Mutations in a minibinder against the Deleted in malignant brain tumors 1-like protein

The target was the Deleted in malignant brain tumors 1-like protein of Paramuricea clavata.

Target sequence: MFLSEHSLAYSDLQIRLVNPKNNKTAGRVEIYHPSFGWGTVCGLPPWTIVEGGVVCRQLNFTGANATMWYKSPYGQGSGPTLLNNIKCTGNESYIWDCSQPGWNVYDSLCDDLDLDVGVDCY

Starting binder sequence: NLARIVRERDGLWEILEKSPRARAIFKKAVKFLAKIAPTETNKEASAPFEDFLRENGVTDPEFASKLRWFKDFFYAHGHYGPANQ

The predicted pose of the binder on its target:
């Protein structure tokens, strides 16, 4: 694996749902990136079930019942915001393959609002 | 209709990508809607939201239309009620 060449092996990335109630089918979306650790995803542009569905299917669920882009009941994470400006077609196997500006790119719209996305999968 | 929701969202984002002023107004719109949505229905919010648009100088009809769509989206998909959006 050659992280130093700006080529990121997908086996180095992880995704999880974090839920205060230990529910494995719903929670805040967090991604592990070897350069940044565990971090969150900003829900702008506002996520729809298209983006939530990609996450849920990536986690081996059928799809998303709901997505939470603003003031999620699963709370805000403490790690960096690793992805923002995500727009999916719905055919992507991994959420990080959706349209997005890159890892850990700052966007001031993701400041001071509770925008750490969550999903409810089925 | 999900296809319409995605089309309207992406249209709004095209405006926001090109205009720092539109981005600033959009951020204010989120804060405005977050403040009133717990106590106002979507219908009740119409007049206050039109005042918001006027007070922020939103004169471009396309941007105003996308912000009005966003208000409806915020009420339907914002997290201010039962757990599902």
């Amino acid at each position: 694996m050659f992280l130093s060449e700006h080529s990121l092996a997908y086996s180095d990335l992880q995704i999880r749902l974090v839920n205060p109630k230990n529910n494995k089918t719903a929670g805040r979306v967090e991604i592990y990136h070897p350069s940044f650790g565990w971090g969150t995803v900003c829900g702008l542009p506002p996520w729809t079930i298209v983006e939530g569905g990609v996450v849920c299917r990536q986690l081996n669920f059928t799809g998303a019942n709901a997505t939470m882009w603003y003031k999620s009941p699963y709370g805000q994470g403490s790690g960096p915001t690793l992805l923002n400006n995500i727009k999916c077609t719905g055919n992507e196997s991994y959420i990080w393959d959706c349209s997005q500006p890159g890892w850990n790119v700052y966007d001031s719209l993701c400041d001071d609002l509770d925008l750490d996305v969550g999903v409810d999968c089925y | 209709n999900l296809a319409r929701i995605v089309r309207e969202r992406d249209g709004l984002w095209e405006i926001l990508e090109k205009s720092p002023r539109a981005r600033a107004i959009f951020k204010k719109a989120v804060k405005f809607l977050a403040k009133i949505a717990p106590t106002e229905t979507n219908k009740e919010a119409s007049a206050p939201f039109e005042d918001f648009l006027r007070e922020n100088g939103v004169t471009d009809p396309e941007f105003a239309s996308k912000l009005r769509w966003f208000k409806d989206f915020f009420y339907a998909h914002g997290h201010y009620g039962p757990a599902n959006q």

All structures and binding effects reported here were predicted by computation, and none was measured.

1. The predicted outcome of Lys27→His, in helix 2 of the binder, was a loss of binding. The lysine had lain against target Leu109 and Asp112, forming a salt bridge with the latter. Histidine, shorter and mostly uncharged, kept only the leucine contact, which suggested that the ion pair mattered. The starting design remained the running best.

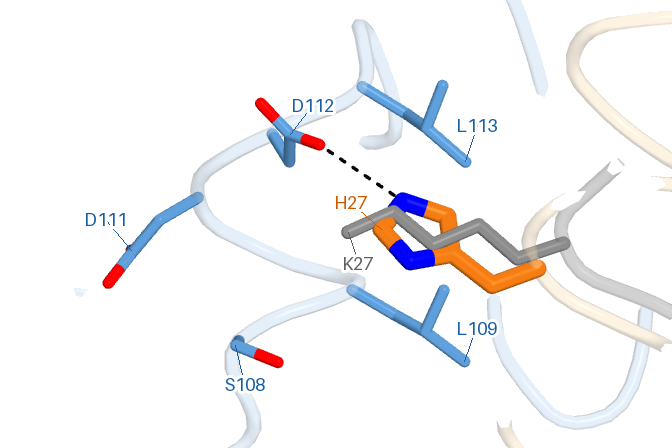
Lys27→His, with the old side chain in gray, the new one in orange and target residues, including Leu109 and Asp112, in blue. Only one of the repeated predictions is pictured each time, with dashes for its possible hydrogen bonds; a bond that most other predictions lack is treated as absent in the text.

2. Applied together to helix 2, Arg23→Glu, Lys27→Gln and Val30→Glu were predicted to be severely detrimental. Arg23 and Lys27 had paired with target Asp107 and Asp112, while Val30 had rested on target Tyr70 and Leu113. The variant could not be placed reliably on the target and was dropped. Added negative charge probably suited this acidic and hydrophobic surface poorly, though no single mutation could be blamed.

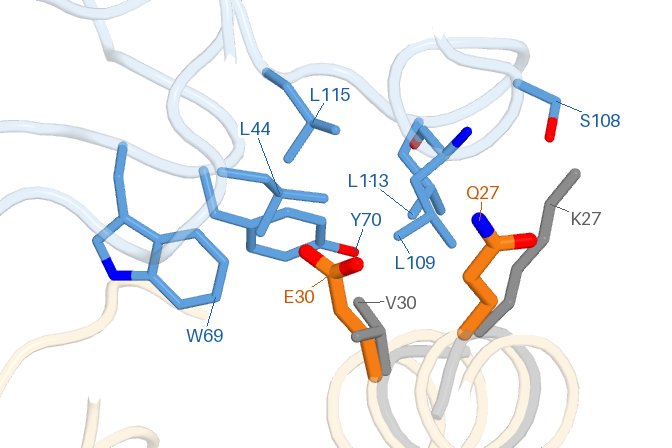
Val30→Glu and Lys27→Gln, overlaid on the earlier design's pose, near target Tyr70, Leu109 and Leu113.

3. With Phe73→Tyr in place in helix 4, computed binding fell, and the mutation was not kept. The phenyl ring had contacted target Pro46 and Trp69. Tyrosine exchanged Pro46 for target Thr48 and hydrogen-bonded to the backbone of target Trp47. The binder shifted, and its Arg9 and Glu17 lost their bonds to the target's Pro46 backbone and Lys87, respectively. Accommodating the hydroxyl apparently cost more than the new contacts returned.

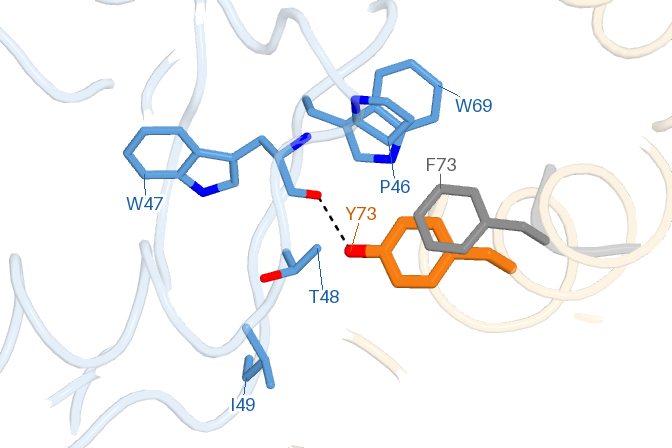
Phe73→Tyr with target Pro46, Trp47, Thr48 and Trp69.

4. Modelling of Trp13→Val, in helix 1, indicated essentially unaltered binding. The indole had covered target Leu44 and Pro45 and donated a hydrogen bond to target Asn85, whereas valine reached only Pro45. New contacts elsewhere, including binder Ile5 with target Thr48, may have compensated. The running best retained tryptophan.

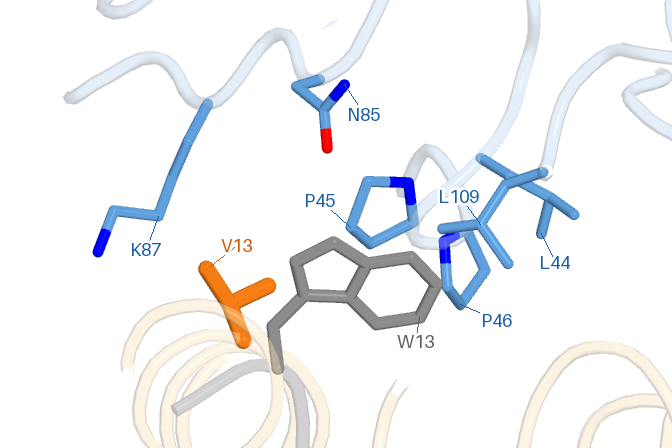
Trp13→Val with target Leu44, Pro45 and Asn85.

5. Leu2→Ala and Arg9→Asn in helix 1, combined with Phe73→Tyr, left a weaker predicted binder, which was set aside. Alanine gave up the leucine's contact with target Val50. Arg9 had stretched along target Pro45, Pro46 and Thr48, bonding to the Pro46 backbone and pairing with target Glu51; the short, neutral asparagine merely grazed Pro46. Tyr73 held Pro46 but lacked the contact with target Trp69. Since Phe73→Tyr alone was already unfavorable, the cost of the helix 1 mutations remained uncertain.

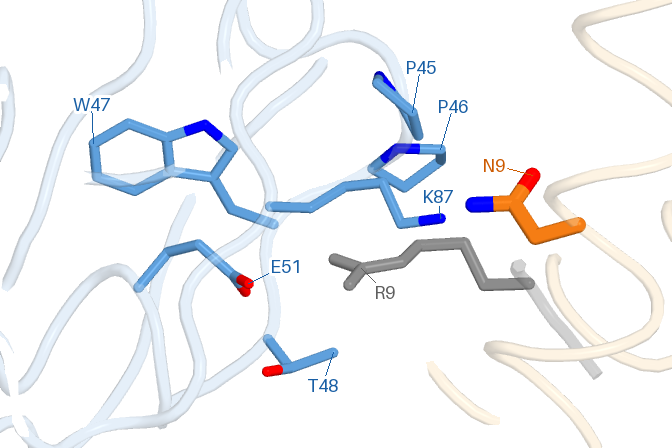
Arg9→Asn with target Pro45, Pro46, Thr48 and Glu51.

6. For Phe73→His, the computed outcome was a large loss in engagement of the target. Histidine bonded to the backbone of target Trp47 and touched Thr48, but left both Pro46 and Trp69. Binder Arg9, Trp13 and Glu17 also lost polar contacts. The smaller, more polar ring was probably a poor substitute for hydrophobic packing here, and phenylalanine stayed.

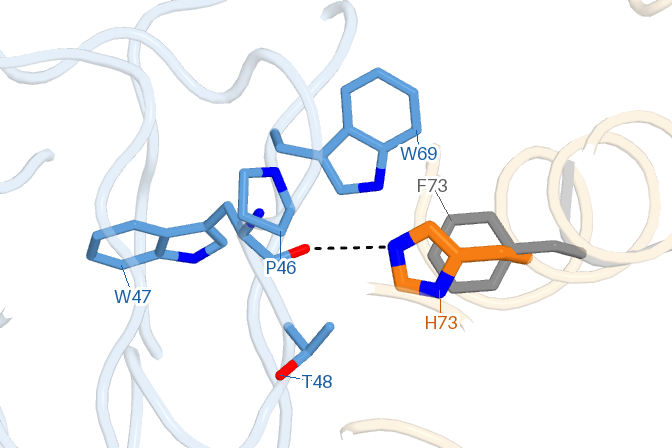
Phe73→His with target Pro46, Trp47, Thr48 and Trp69.

7. Applied to the starting design, Lys27→Glu was predicted to be detrimental to binding. Glutamate still touched target Leu109, but the salt bridge to target Asp112 disappeared and the binder shifted. Together with the histidine variant, this pointed to a preference for positive charge opposite the aspartate. Lysine was retained.

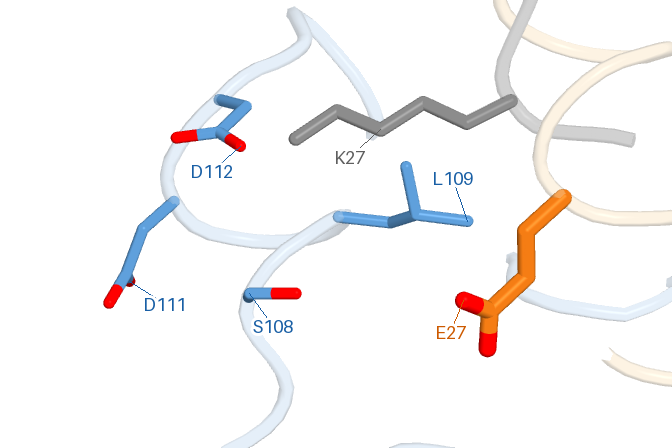
Lys27→Glu with target Leu109, Asp111 and Asp112.

8. With Gly11→Ala in helix 1, predicted binding rose, and this variant became the running best. Neither residue made a lasting contact with the target, although binder Lys27 gained hydrogen bonds to the backbone of target Ser108 and Asp111. Alanine favors a helix more than glycine does, so the benefit may have come indirectly from a steadier helix 1.

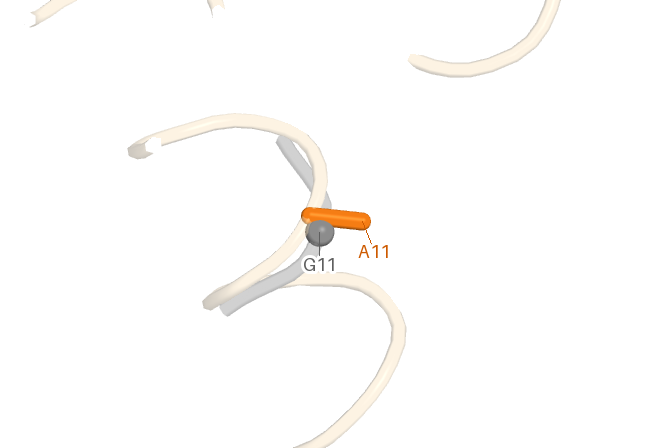
Gly11→Ala, with no target residue near enough to be drawn.

9. Modelling of Val6→Ile and Arg7→Glu in helix 1, with Ala24→Lys in helix 2, returned about the same binding as the running best. Either residue at position 6 only brushed target Thr48, and positions 7 and 24 had no persistent partner before or after. These sites seemed peripheral, and none of the mutations was carried forward.

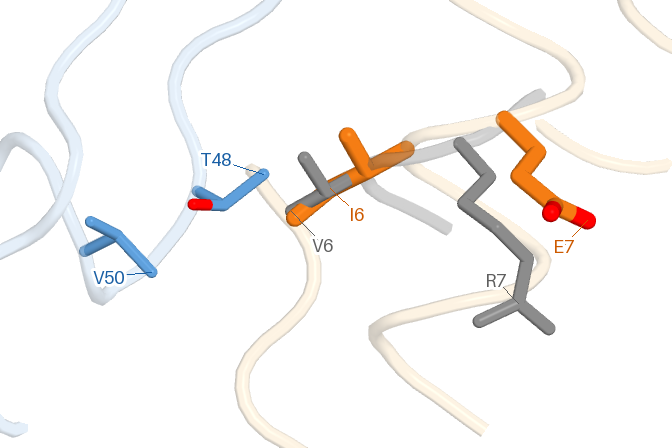
Val6→Ile and Arg7→Glu with target Thr48 and Val50.

10. Leu16→Val and Glu17→Gln in helix 1, with His79→Tyr in a loop, made the design a stronger predicted binder, and all three entered the running best. Position 17 traded a salt bridge with target Lys87 for a hydrogen bond to target Asn85. Position 16 still only skimmed target Leu109, and position 79 had no stable contact. Binder Val6 settled against target Thr48, while Lys27 lost its recently acquired backbone bonds. The contacts did not clearly explain the gain, and no mutation could be credited individually.

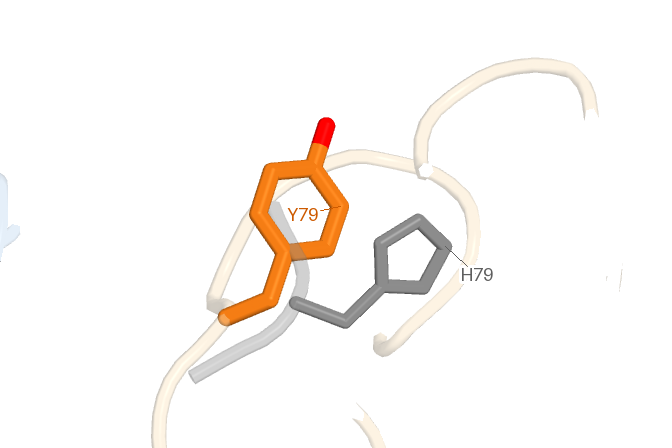
His79→Tyr, with no target residue within drawing range.

11. The predicted outcome of Phe73→Tyr on this new running best was no appreciable change. This time tyrosine bonded to the backbone of target Trp47 while keeping both Pro46 and Trp69. Preserved ring packing may explain why a previously harmful mutation was now tolerated. The added hydrogen bond brought no evident advantage, and phenylalanine was kept.

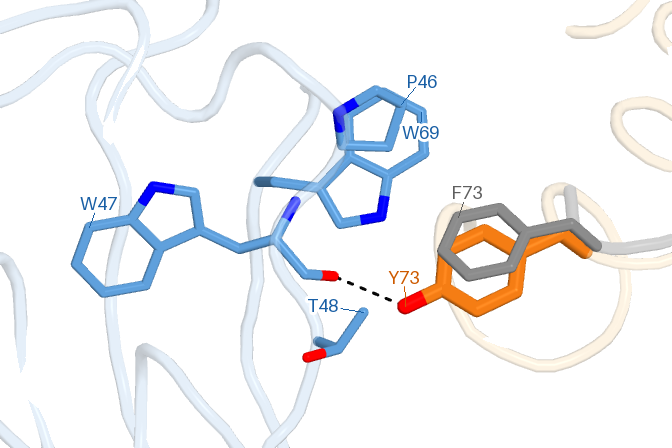
Phe73→Tyr beside target Pro46, Trp47 and Trp69.

12. Applied jointly, Asp10→Glu and Trp13→Tyr in helix 1 and Tyr80→Arg in the loop were predicted to be strongly detrimental and were discarded. Position 10 lost a marginal contact with target Lys87. Tyr13 kept target Leu44, Pro45 and Leu109 but lost Pro46 and the Asn85 hydrogen bond. Arg80 still lay on target Met68, without the tyrosine's bond to the backbone of target Thr67. The earlier tolerance of valine at position 13 cast some suspicion on the loop mutation, but it was not isolated.

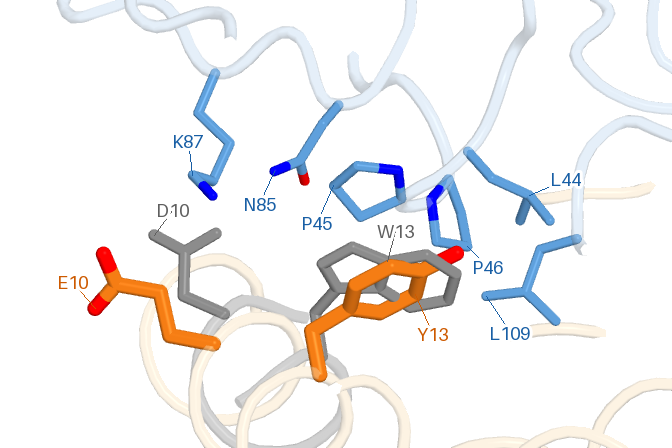
Trp13→Tyr and Asp10→Glu with target Leu44, Pro45, Asn85 and Lys87.

13. With Leu2→Met in helix 1, Phe70→Tyr in helix 4 and Tyr80→Phe in the loop, modelled binding fell sharply. Methionine preserved the contacts with target Ile49 and Val50, whereas the ring at position 70 moved from target Trp69 to Pro46. Phe80 touched target Met68 and Pro73 but had no hydroxyl for the Thr67 backbone. That bond had again vanished alongside a large loss, suggesting its importance without proving it. The running best was unchanged.

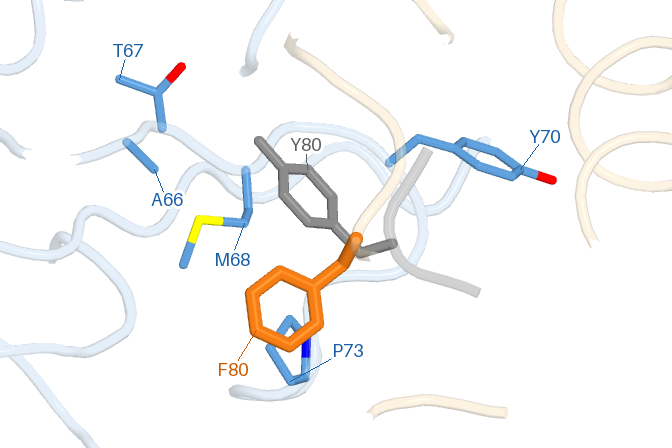
Tyr80→Phe with target Thr67, Met68 and Pro73.

14. For Gln17→Arg, Lys27→Arg and Phe73→Tyr together, the model gave roughly unaltered binding, and none was adopted. Arg17 lost the bond to target Asn85, while binder Glu14 gained a salt bridge with target Lys87. Arg27 packed less extensively than lysine but preserved the ion pair with target Asp112, consistent with charge being the main requirement there. Tyr73 behaved as in variant 11.

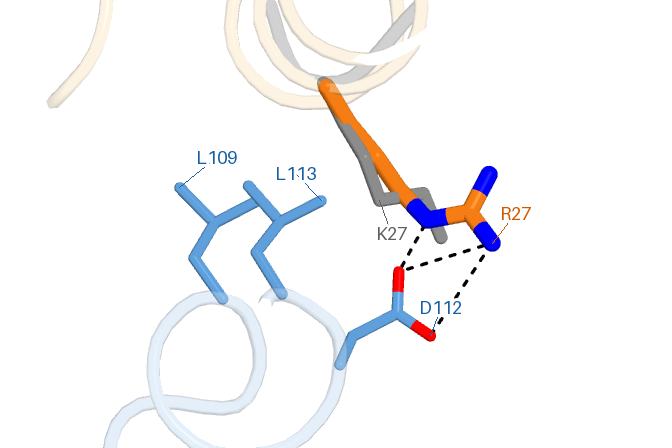
Lys27→Arg with target Leu109, Asp112 and Leu113.

15. Trp13→Lys and Gln17→His in helix 1, with Phe74→Leu in helix 4, left a far weaker predicted binder, which was rejected. Lys13 paired with target Asp107 and kept Leu109 but abandoned Leu44, Pro45 and Pro46. Neither it nor His17 bonded to target Asn85, and Leu74 retained target Trp69 but lost Tyr70. The binder shifted, taking its Leu2 away from target Ile49 and Val50. Removing two aromatic side chains plausibly loosened the hydrophobic fit.

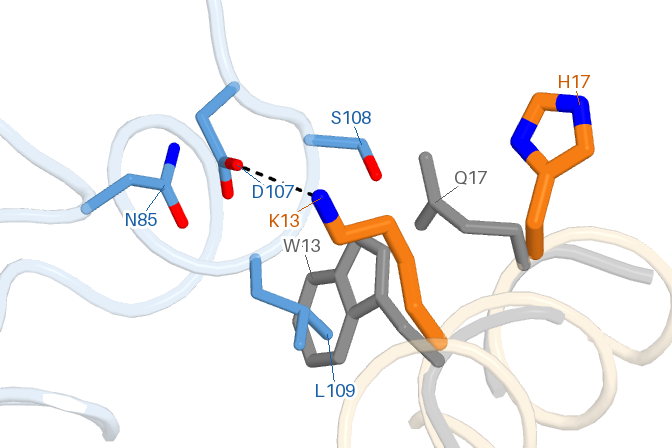
Trp13→Lys and Gln17→His, with the old binder overlaid on the new pose, near target Asn85, Asp107 and Leu109.

16. The computed outcome of Gln17→Glu was little change in binding, and glutamine stayed. The hydrogen bond to target Asn85 gave way to a glancing contact with target Lys87. This reversal suggested that the bond was dispensable and that glutamine alone did not account for the gain in variant 10.

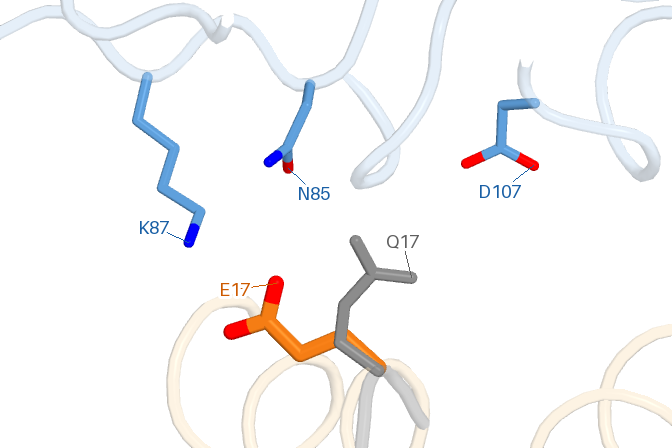
Gln17→Glu with target Asn85, Lys87 and Asp107.

The best design overall was variant 10, carrying Gly11→Ala, Leu16→Val, Glu17→Gln and His79→Tyr. It was predicted to bind far better than the starting design, and its interface was modelled with confidence.

Final binder sequence: NLARIVRERDALWEIVQKSPRARAIFKKAVKFLAKIAPTETNKEASAPFEDFLRENGVTDPEFASKLRWFKDFFYAHGYYGPANQ

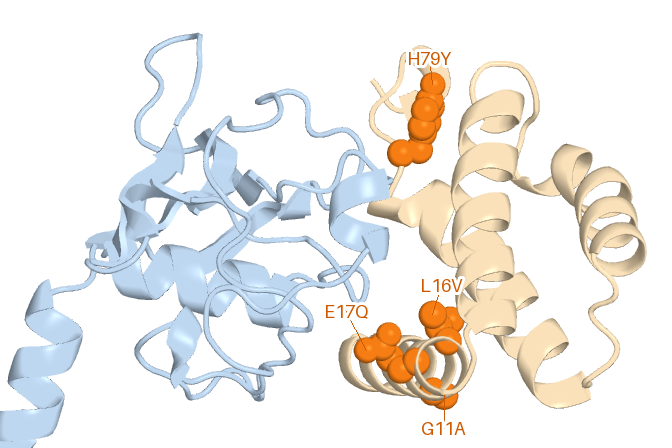
The whole final complex, with the target in pale blue, the binder in pale orange and side chains differing from the start as orange spheres.

The predictions favored a hydrophobic interface supported by complementary charges. Binder Phe70, Phe73 and Phe74 covered target Pro46, Trp69 and Tyr70, while binder Trp13 and Phe26 met target Leu44. Aliphatic side chains at binder positions 2 and 30 lay against target Val50 and Leu113, respectively. Position 27 did best with a long cation, lysine or arginine, facing target Asp112. Arginines at positions 9 and 23, opposite target Glu51 and Asp107, and a tyrosine at 80, bonded to the target's Thr67 backbone, also appeared worth keeping, although they were changed only in combinations.

The predictions disfavored histidine or glutamate at position 27, added acids on the contact face of helix 2, and hydrogen bonds at position 73 gained at the expense of ring packing. Position 17 was permissive, and position 13 accepted valine in the starting design, though variants containing tyrosine or lysine there fared badly. The predicted gains came from mutations at or beyond the edge of the interface that left its aromatic and cationic side chains in place.